# A nanobody against the motility quorum-sensing regulator, swap by swap

## The starting design and how it sits

The starting design is a 118-residue nanobody (VHH) that sits on a mostly helical face of the motility quorum-sensing regulator from Pseudomonadota. Every structure and binding effect here is computed, not measured.

Target: MEKRTPHTRLHIVQGLVAAGKVKATNTALNGADDLGLTFDDMCSAILGLTAADFFKSMTTYNDHTVWQDVYRPKLSCGDVYLKLTVSNGVLIVSFKEK

Starting nanobody: QWQLVESGGGLVQAGGSLRLSCTASGFILGNHHMGWYRQTAGNEREWVAFIFTNDVTFYADSVKGRFTISRDNAKNTVYLQMNSLKPEDTAVYYCAAHSSRTMRILHWGQGTPVTVSS

Predicted complex (target, then binder):
Amino acid sequence: MEKRTPHTRLHIVQGLVAAGKVKATNTALNGADDLGLTFDDMCSAILGLTAADFFKSMTTYNDHTVWQDVYRPKLSCGDVYLKLTVSNGVLIVSFKEK
Amino acid sequence: QWQLVESGGGLVQAGGSLRLSCTASGFILGNHHMGWYRQTAGNEREWVAFIFTNDVTFYADSVKGRFTISRDNAKNTVYLQMNSLKPEDTAVYYCAAHSSRTMRILHWGQGTPVTVSS
Repeated sequence: MEKRTPHTRLHIVQGLVAAGKVKATNTALNGADDLGLTFDDMCSAILGLTAADFFKSMTTYNDHTVWQDVYRPKLSCGDVYLKLTVSNGVLIVSFKEK
Repeated sequence: QWQLVESGGGLVQAGGSLRLSCTASGFILGNHHMGWYRQTAGNEREWVAFIFTNDVTFYADSVKGRFTISRDNAKNTVYLQMNSLKPEDTAVYYCAAHSSRTMRILHWGQGTPVTVSS
């Protein structure tokens, strides 16, 4: 399933990241590393997001109750495809060149 | 012992300004990301501003353009300059030190109350 509105409001996402309630998958870490970016750089990218960066929200194949929010920010390294989910904290699921 | 102590809170009229300070002891503040947070009664702490070890700053939408986070590593102190204060800015303000590796909060301050009268 897909929708054109964030599943989790951006300010809530940013608040969780700023509170240190954030992790990344190996996929996201490897994607960031391919761009020369660290976990800290991914957190900085999230704190710098605006509503205009939002692209879509979508469910996972394995669980249609789990929503993922996709952002497409313009960073100094280029345009990025950033996917995250929120449960107890923020999980950065994917971070790669757009 | 790691300790953070906030100061500079008080009573101010709407439209006024305050400068909060948060001084670290027992660790080097400049090696940490630093954040300011605020809490009203019955609510969770709300992120306000964040400064990375490289001095890049970020702000919650509710305070952008009015608040400025900065630090003085020689004084082991982080600041929050609060301008154009509104009654909704009334809260207890806390600073926190974050791991620059994981973003986890390592230490909280004890808080300084700010009251903005209408």

Numbering is sequential along each chain and follows no antibody scheme.

The nanobody covers two stretches of the target. On the first, Q14 to V22, the binder's Y37 (framework) and H98 (CDR3) hydrogen-bond to the backbone of target A18, while H98 and I105 rest against target A19. On the second, around D40 to G48, the binder's H33 (CDR1) hydrogen-bonds to target D40, and the CDR2 rings F52 and F58 lie over target S44 and L47. The binder's W47, F50 and M103 each touch both stretches.

Each mutant is built on the baseline, meaning the best design so far, and is compared with it.

## CDR3 and the middle of the interface

The first mutant swaps S to A at position 100. In the model, this seems inconsequential for binding. Serine and alanine both only graze target D40, so the hydroxyl appears to do little. The binder's Y37 loses its packing against target A18 at no evident cost. The starting design remains the baseline.

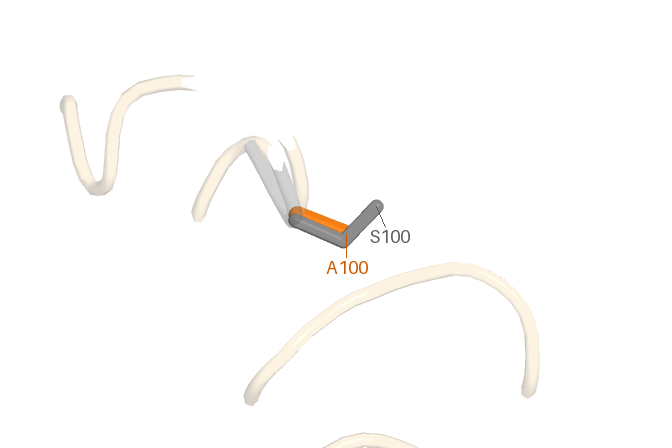
S to A at position 100, with the old side chain gray and the new one orange; target residues, blue in these close-ups, are too distant to be drawn here. Dashes in these pictures mark polar contacts in a single prediction; a bond that most other predictions lack is treated as absent in the text.

The short version for F to N at position 52: likely much worse binding. The phenylalanine lies along a target helix, against D40, S44 and L47. With asparagine there is no reliable pose, so new contacts cannot be read. A small polar amide is probably a poor substitute for that broad nonpolar surface. F52 stays.

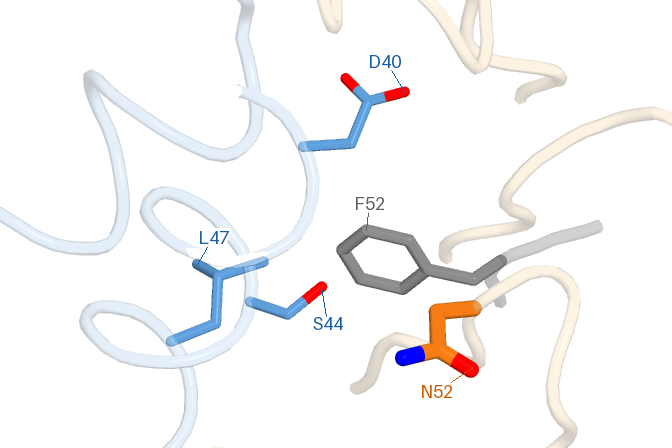
F to N at position 52, with target D40, S44 and L47.

The thing to know about H to I at position 98 is that it is predicted to weaken the interaction severely. Histidine bonds to the backbone of target A18 and leans on A19, whereas the mutant cannot be placed on the target with confidence. An isoleucine side chain cannot form that hydrogen bond, and its branched shape may also fit badly. H98 is kept.

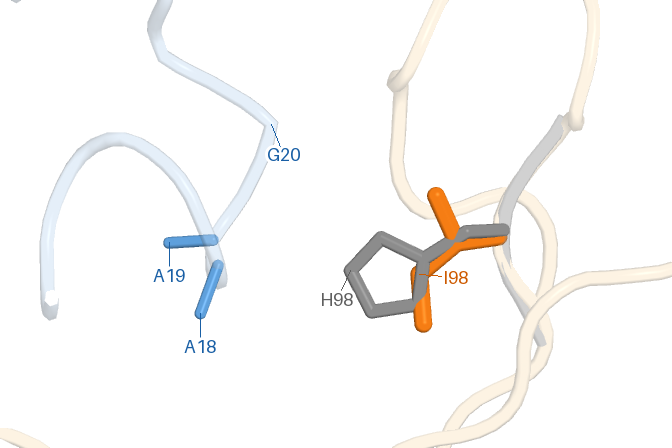
H to I at position 98, laid onto the earlier design's pose, with target A18, A19 and G20.

Modeling suggests that, on swapping R to E at position 104, the binder gains a great deal of affinity. Arginine brushes target G20 and K23, and glutamate brushes only G20, so direct contacts do not explain the gain. Charge may: the swap replaces a positive side chain near the target's positive K23 with a negative one, which could help even without a salt bridge. This mutant becomes the baseline.

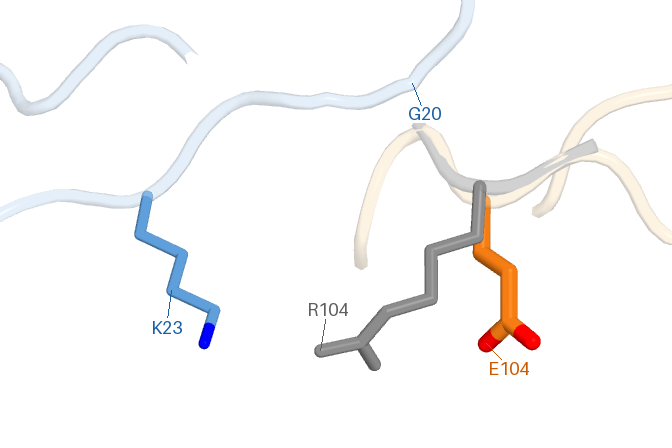
R to E at position 104, with target G20 and K23.

The predicted binding call for E to L at position 104 is a large loss. Glutamate skims target G20, leucine skims A19 and G20, and the binder's H98 stops packing against target A19. Leucine finds little surface to bury itself against. The result suggests that the negative charge is useful in itself, beyond the removal of arginine. E104 stays.

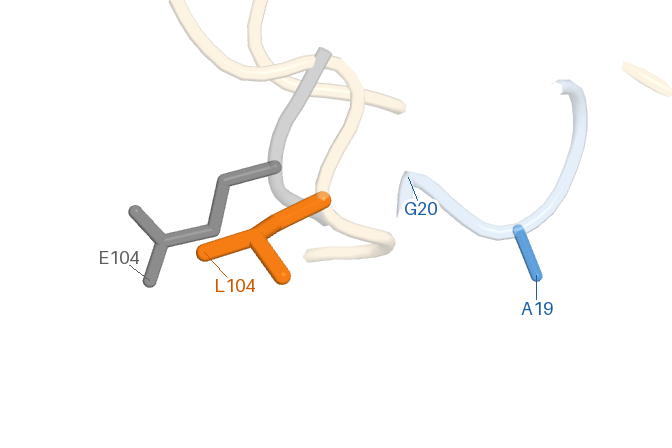
E to L at position 104, with target A19 and G20.

## Around the rim

With G to A at position 30 and T to A at position 57 in place, predicted binding is stronger than for the baseline. Neither position, one in CDR1 and one in CDR2, holds a lasting contact with the target before or after, so the contacts offer no explanation. Alanine restricts a backbone more than glycine does and might steady CDR1, but the effects of the two swaps cannot be separated. Both are carried forward.

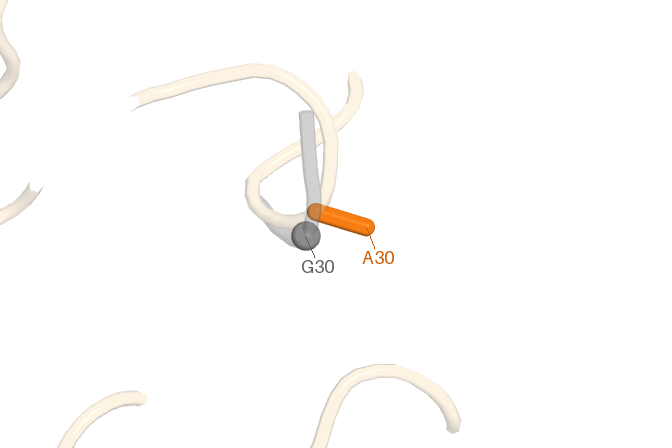
G to A at position 30, with no target residue near enough to draw.

It seems from the model that S to N at position 100, together with E to H at position 104, is unfavorable to binding. The contacts hardly change: position 100 still grazes target D40, and position 104 still grazes target G20. Losing the negative charge would fit the other results at 104, although the asparagine could share the responsibility. Neither swap is kept.

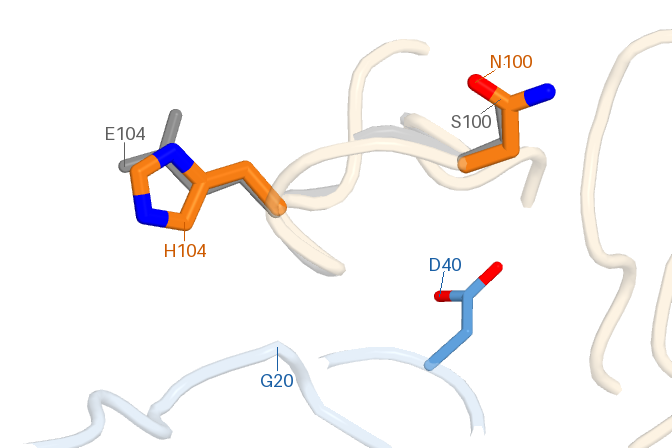
S to N at position 100 and E to H at position 104, with target G20 and D40.

The short version for H to Y at position 32 plus V to R at position 56: likely no change. Position 32 has no steady hold on the target with either ring. At 56, valine only just reaches target S44, while arginine forms a hydrogen bond to it. A bond at the rim competes with water and ties down a flexible side chain, which may be why the pair brings no net benefit. The baseline stands.

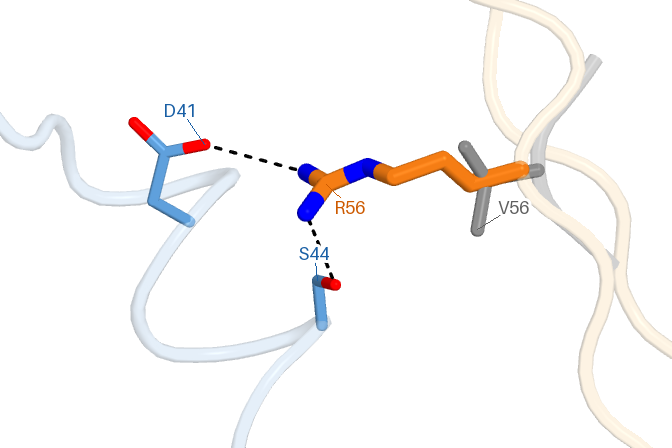
V to R at position 56, with target D41 and S44.

## CDR1, CDR2 and the helix around target S44

The thing to know about F to H at position 58 is that it strengthens the modeled interaction. Phenylalanine rests on target S44, L47 and G48. Histidine gives up G48, keeps the packing on S44 and L47, and adds hydrogen bonds to both the side chain and the backbone of S44. A flat ring with polar nitrogens seems well matched to a patch where a serine sits beside a leucine. H58 enters the baseline.

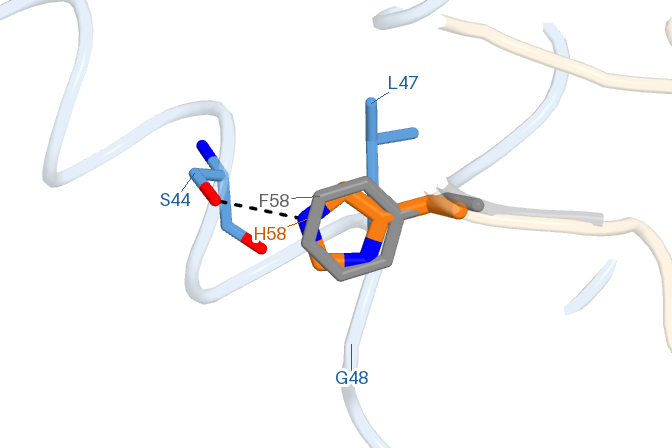
F to H at position 58, with target S44, L47 and G48.

Modeling suggests that swapping F to Q at position 52 costs the binder much of its affinity. In this baseline the ring covers target D40, C43, S44 and L47, and glutamine trades all of that for a hydrogen bond to S44. Nearby, the binder's F50 comes off target A18, and H58 loses its bond to the backbone of target S44. The phenyl ring apparently both covers the helix and helps seat its neighbors. The swap is dropped.

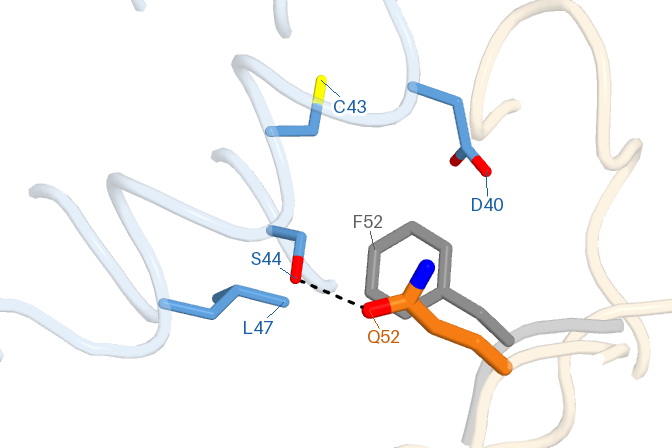
F to Q at position 52, with target D40, C43, S44 and L47.

The computed binding call for H to N at position 33 is no change. Histidine both hydrogen-bonds to target D40 and presses against it. Asparagine keeps the bond without the packing, and the binder's H98 loses its packing on target A19. A polar partner for the aspartate may be all that is needed here. The baseline keeps H33.

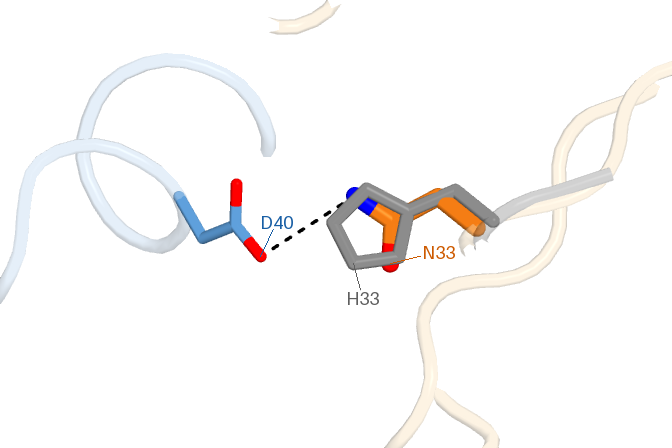
H to N at position 33, with target D40.

With H to L at position 58 and T to I at position 102 in place, binding is expected to be far weaker than for the baseline. Beforehand, H58 bonds to target S44, while T102 in CDR3 lightly touches target G20, V22 and F39. Afterward, no trustworthy pose emerges. Leucine cannot replace the histidine's hydrogen bonds, a plausible cause, but phenylalanine held a pose without them, so shape or the bulkier residue at 102 may matter too. Both swaps are discarded.

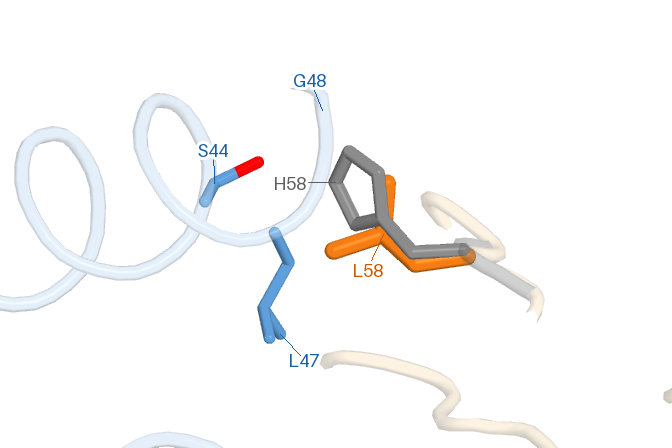
H to L at position 58, laid onto the earlier design's pose, with target S44, L47 and G48.

It seems that I to T at position 28 and H to Y at position 32, placed together in the baseline, are inconsequential for predicted binding. Neither CDR1 position engages the target steadily in either form, which probably explains the tolerance. The binder's H98 again slips off target A19 without a noticeable penalty. The baseline is unchanged.

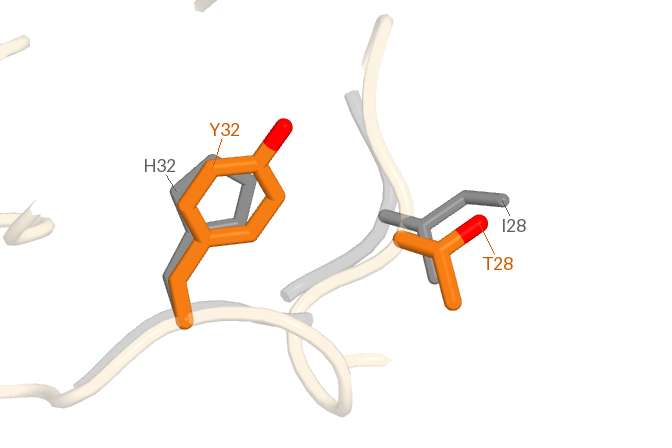
I to T at position 28 and H to Y at position 32, with no target residue close enough to show.

The short version for A to G at position 30 with H to Y at position 58: likely worse binding. Like histidine, tyrosine bonds to the side chain and backbone of target S44, but its packing shifts from S44 and L47 to L47 and G48. The longer side chain may sit less snugly, or the return of glycine at 30, still without a steady target contact, may loosen CDR1. This mutant cannot distinguish the two. A30 and H58 stay.

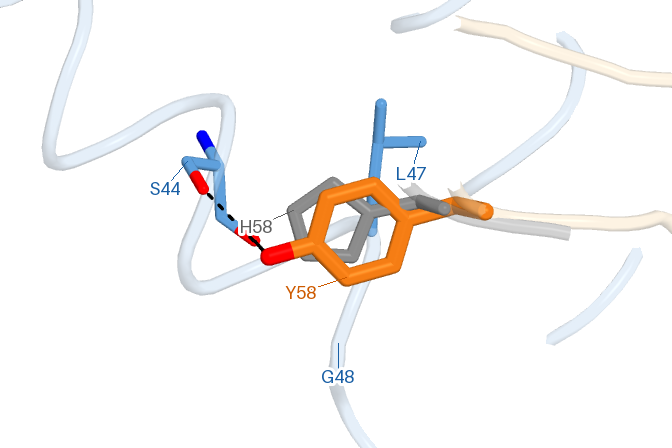
H to Y at position 58, with target S44, L47 and G48.

The thing to know about F to Y at position 52 is that it sharply weakens the predicted interaction. Tyrosine gains hydrogen bonds to the backbone of target D40 and S44 and still lies against both, but it loses the phenylalanine's packing on target C43 and L47. The added hydroxyl probably pulls the ring away from these nonpolar residues. As with glutamine, new hydrogen bonds do not appear to repay lost packing. F52 is retained.

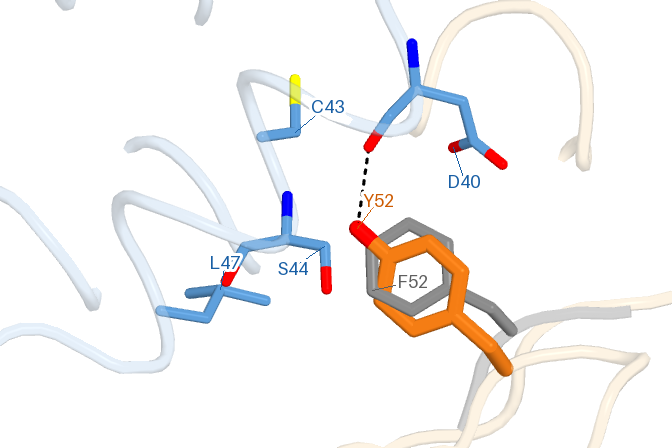
F to Y at position 52, with target D40, C43, S44 and L47.

Modeling suggests that, with H to G at position 58, the binder's affinity falls steeply. The bonds to target S44 and the packing on S44 and L47 give way to a faint touch on L47, and the binder's H98 no longer rests on target A19. As a lone swap, this points to the value of the side chain at 58, though glycine may also make the backbone more mobile. H58 remains.

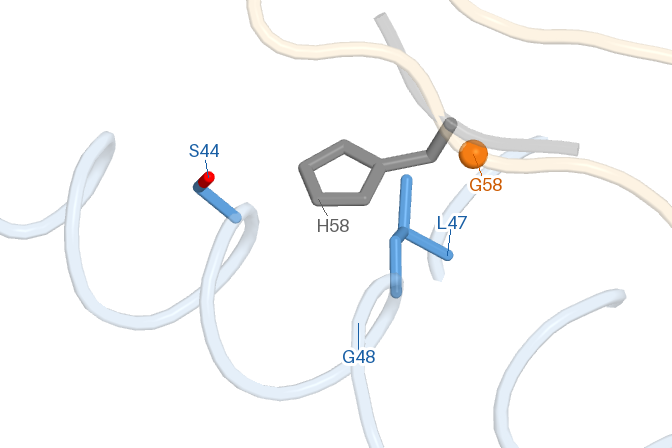
H to G at position 58, with target S44, L47 and G48.

The predicted binding call for F to Y at position 52 combined with H to G at position 58 is a heavy loss. In the baseline both rings bear on target S44 and L47, while the mutant settles into no dependable pose. Each swap is damaging alone, and there is no sign that removing one side chain makes useful room for enlarging the other. Neither is adopted.

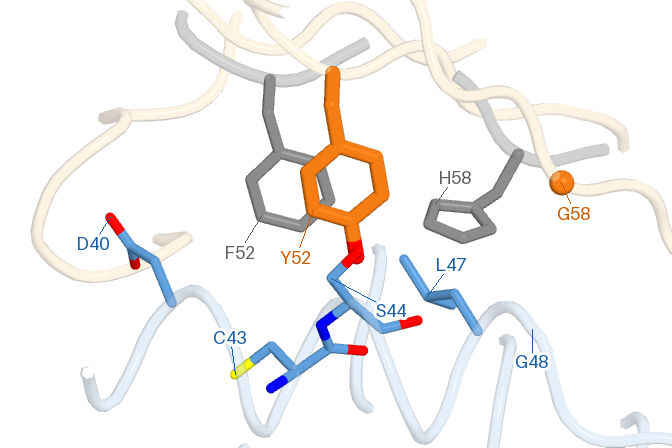
F to Y at position 52 and H to G at position 58, with target D40, C43, S44, L47 and G48.

## Target D40 and the base of CDR3

With H to K at position 33 in place, computed binding is about the same as for the baseline. Lysine still packs against target D40 and replaces the hydrogen bond with a salt bridge. Elsewhere, the binder's M103 gains packing on target G20, while F50 and H98 lose theirs on target A18 and A19, respectively. Those losses, or the cost of stripping water from the charges, may offset the salt bridge. H33 stays.

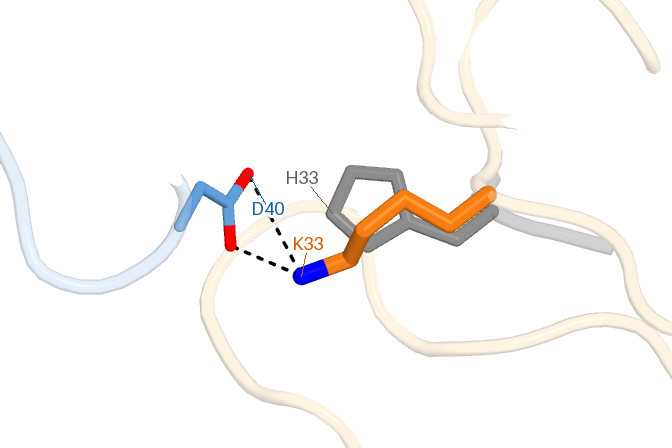
H to K at position 33, with target D40.

It seems that S to N at position 99 makes no real difference to modeled binding. Although this position adjoins the binder's H98, neither serine nor asparagine keeps up a contact with the target. The binder's H33 stops packing on target D40 but retains its hydrogen bond, consistent with the polar contact being sufficient there. The swap is not carried forward.

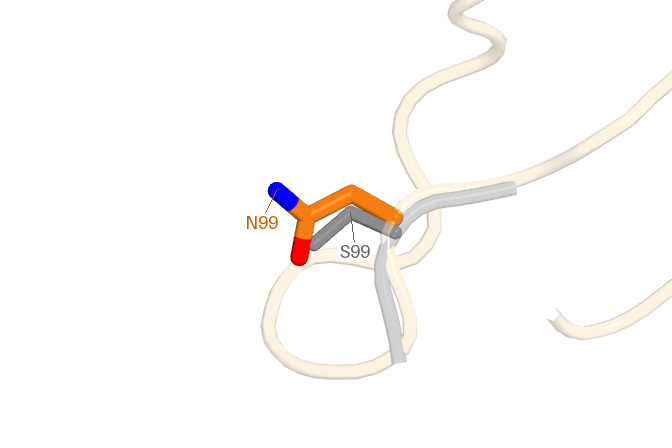
S to N at position 99, with no target residue within drawing range.

## The whole interface

The best design overall carries four swaps: G to A at position 30, T to A at position 57, F to H at position 58 and R to E at position 104. It is predicted to bind far better than the starting design, and its interface is modeled with confidence.

Final nanobody: QWQLVESGGGLVQAGGSLRLSCTASGFILANHHMGWYRQTAGNEREWVAFIFTNDVAHYADSVKGRFTISRDNAKNTVYLQMNSLKPEDTAVYYCAAHSSRTMEILHWGQGTPVTVSS

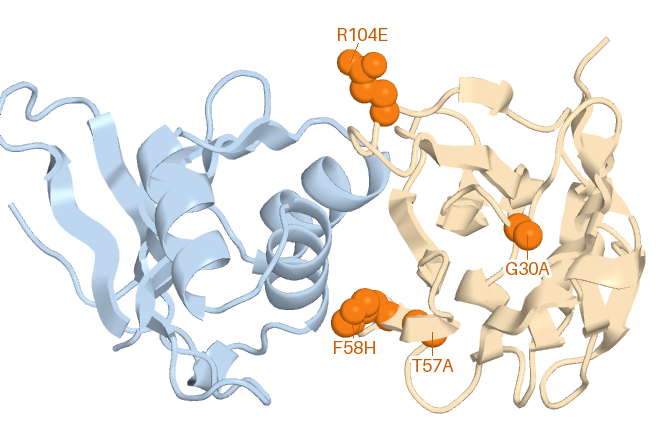
The whole final complex, with the target pale blue, the binder pale orange and the side chains that differ from the start as orange spheres.

## What this target wants

The predictions favor two different rings against the target helix that runs through D40 to G48. Binder position 52 does best with phenylalanine, whose nonpolar ring reaches target C43 and L47. Position 58 does best with histidine, which keeps ring packing while hydrogen-bonding to target S44.

On the other stretch, the predictions favor histidine at binder position 98, bonded to the backbone of target A18, and glutamate at 104, probably for its negative charge in the neighborhood of target K23. The binder's Y37, W47, F50, M103 and I105 complete the interface, but they are never varied, so their preferences are unknown. Alanines at 30 and 57 are favored as a pair.

Opposite target D40, binder position 33 accepts histidine, asparagine or lysine, all able to donate a hydrogen bond. The swaps tried at 28, 32, 56 and 99, and alanine at 100, appear in mutants with little predicted change.

The predictions argue against polar groups at 52, even the hydroxyl of tyrosine, and against glycine at 58, isoleucine at 98, and a positive or nonpolar residue at 104. An added hydrogen bond or salt bridge does not by itself promise better predicted binding, and it looks most useful when the side chain that makes it also preserves the surrounding packing.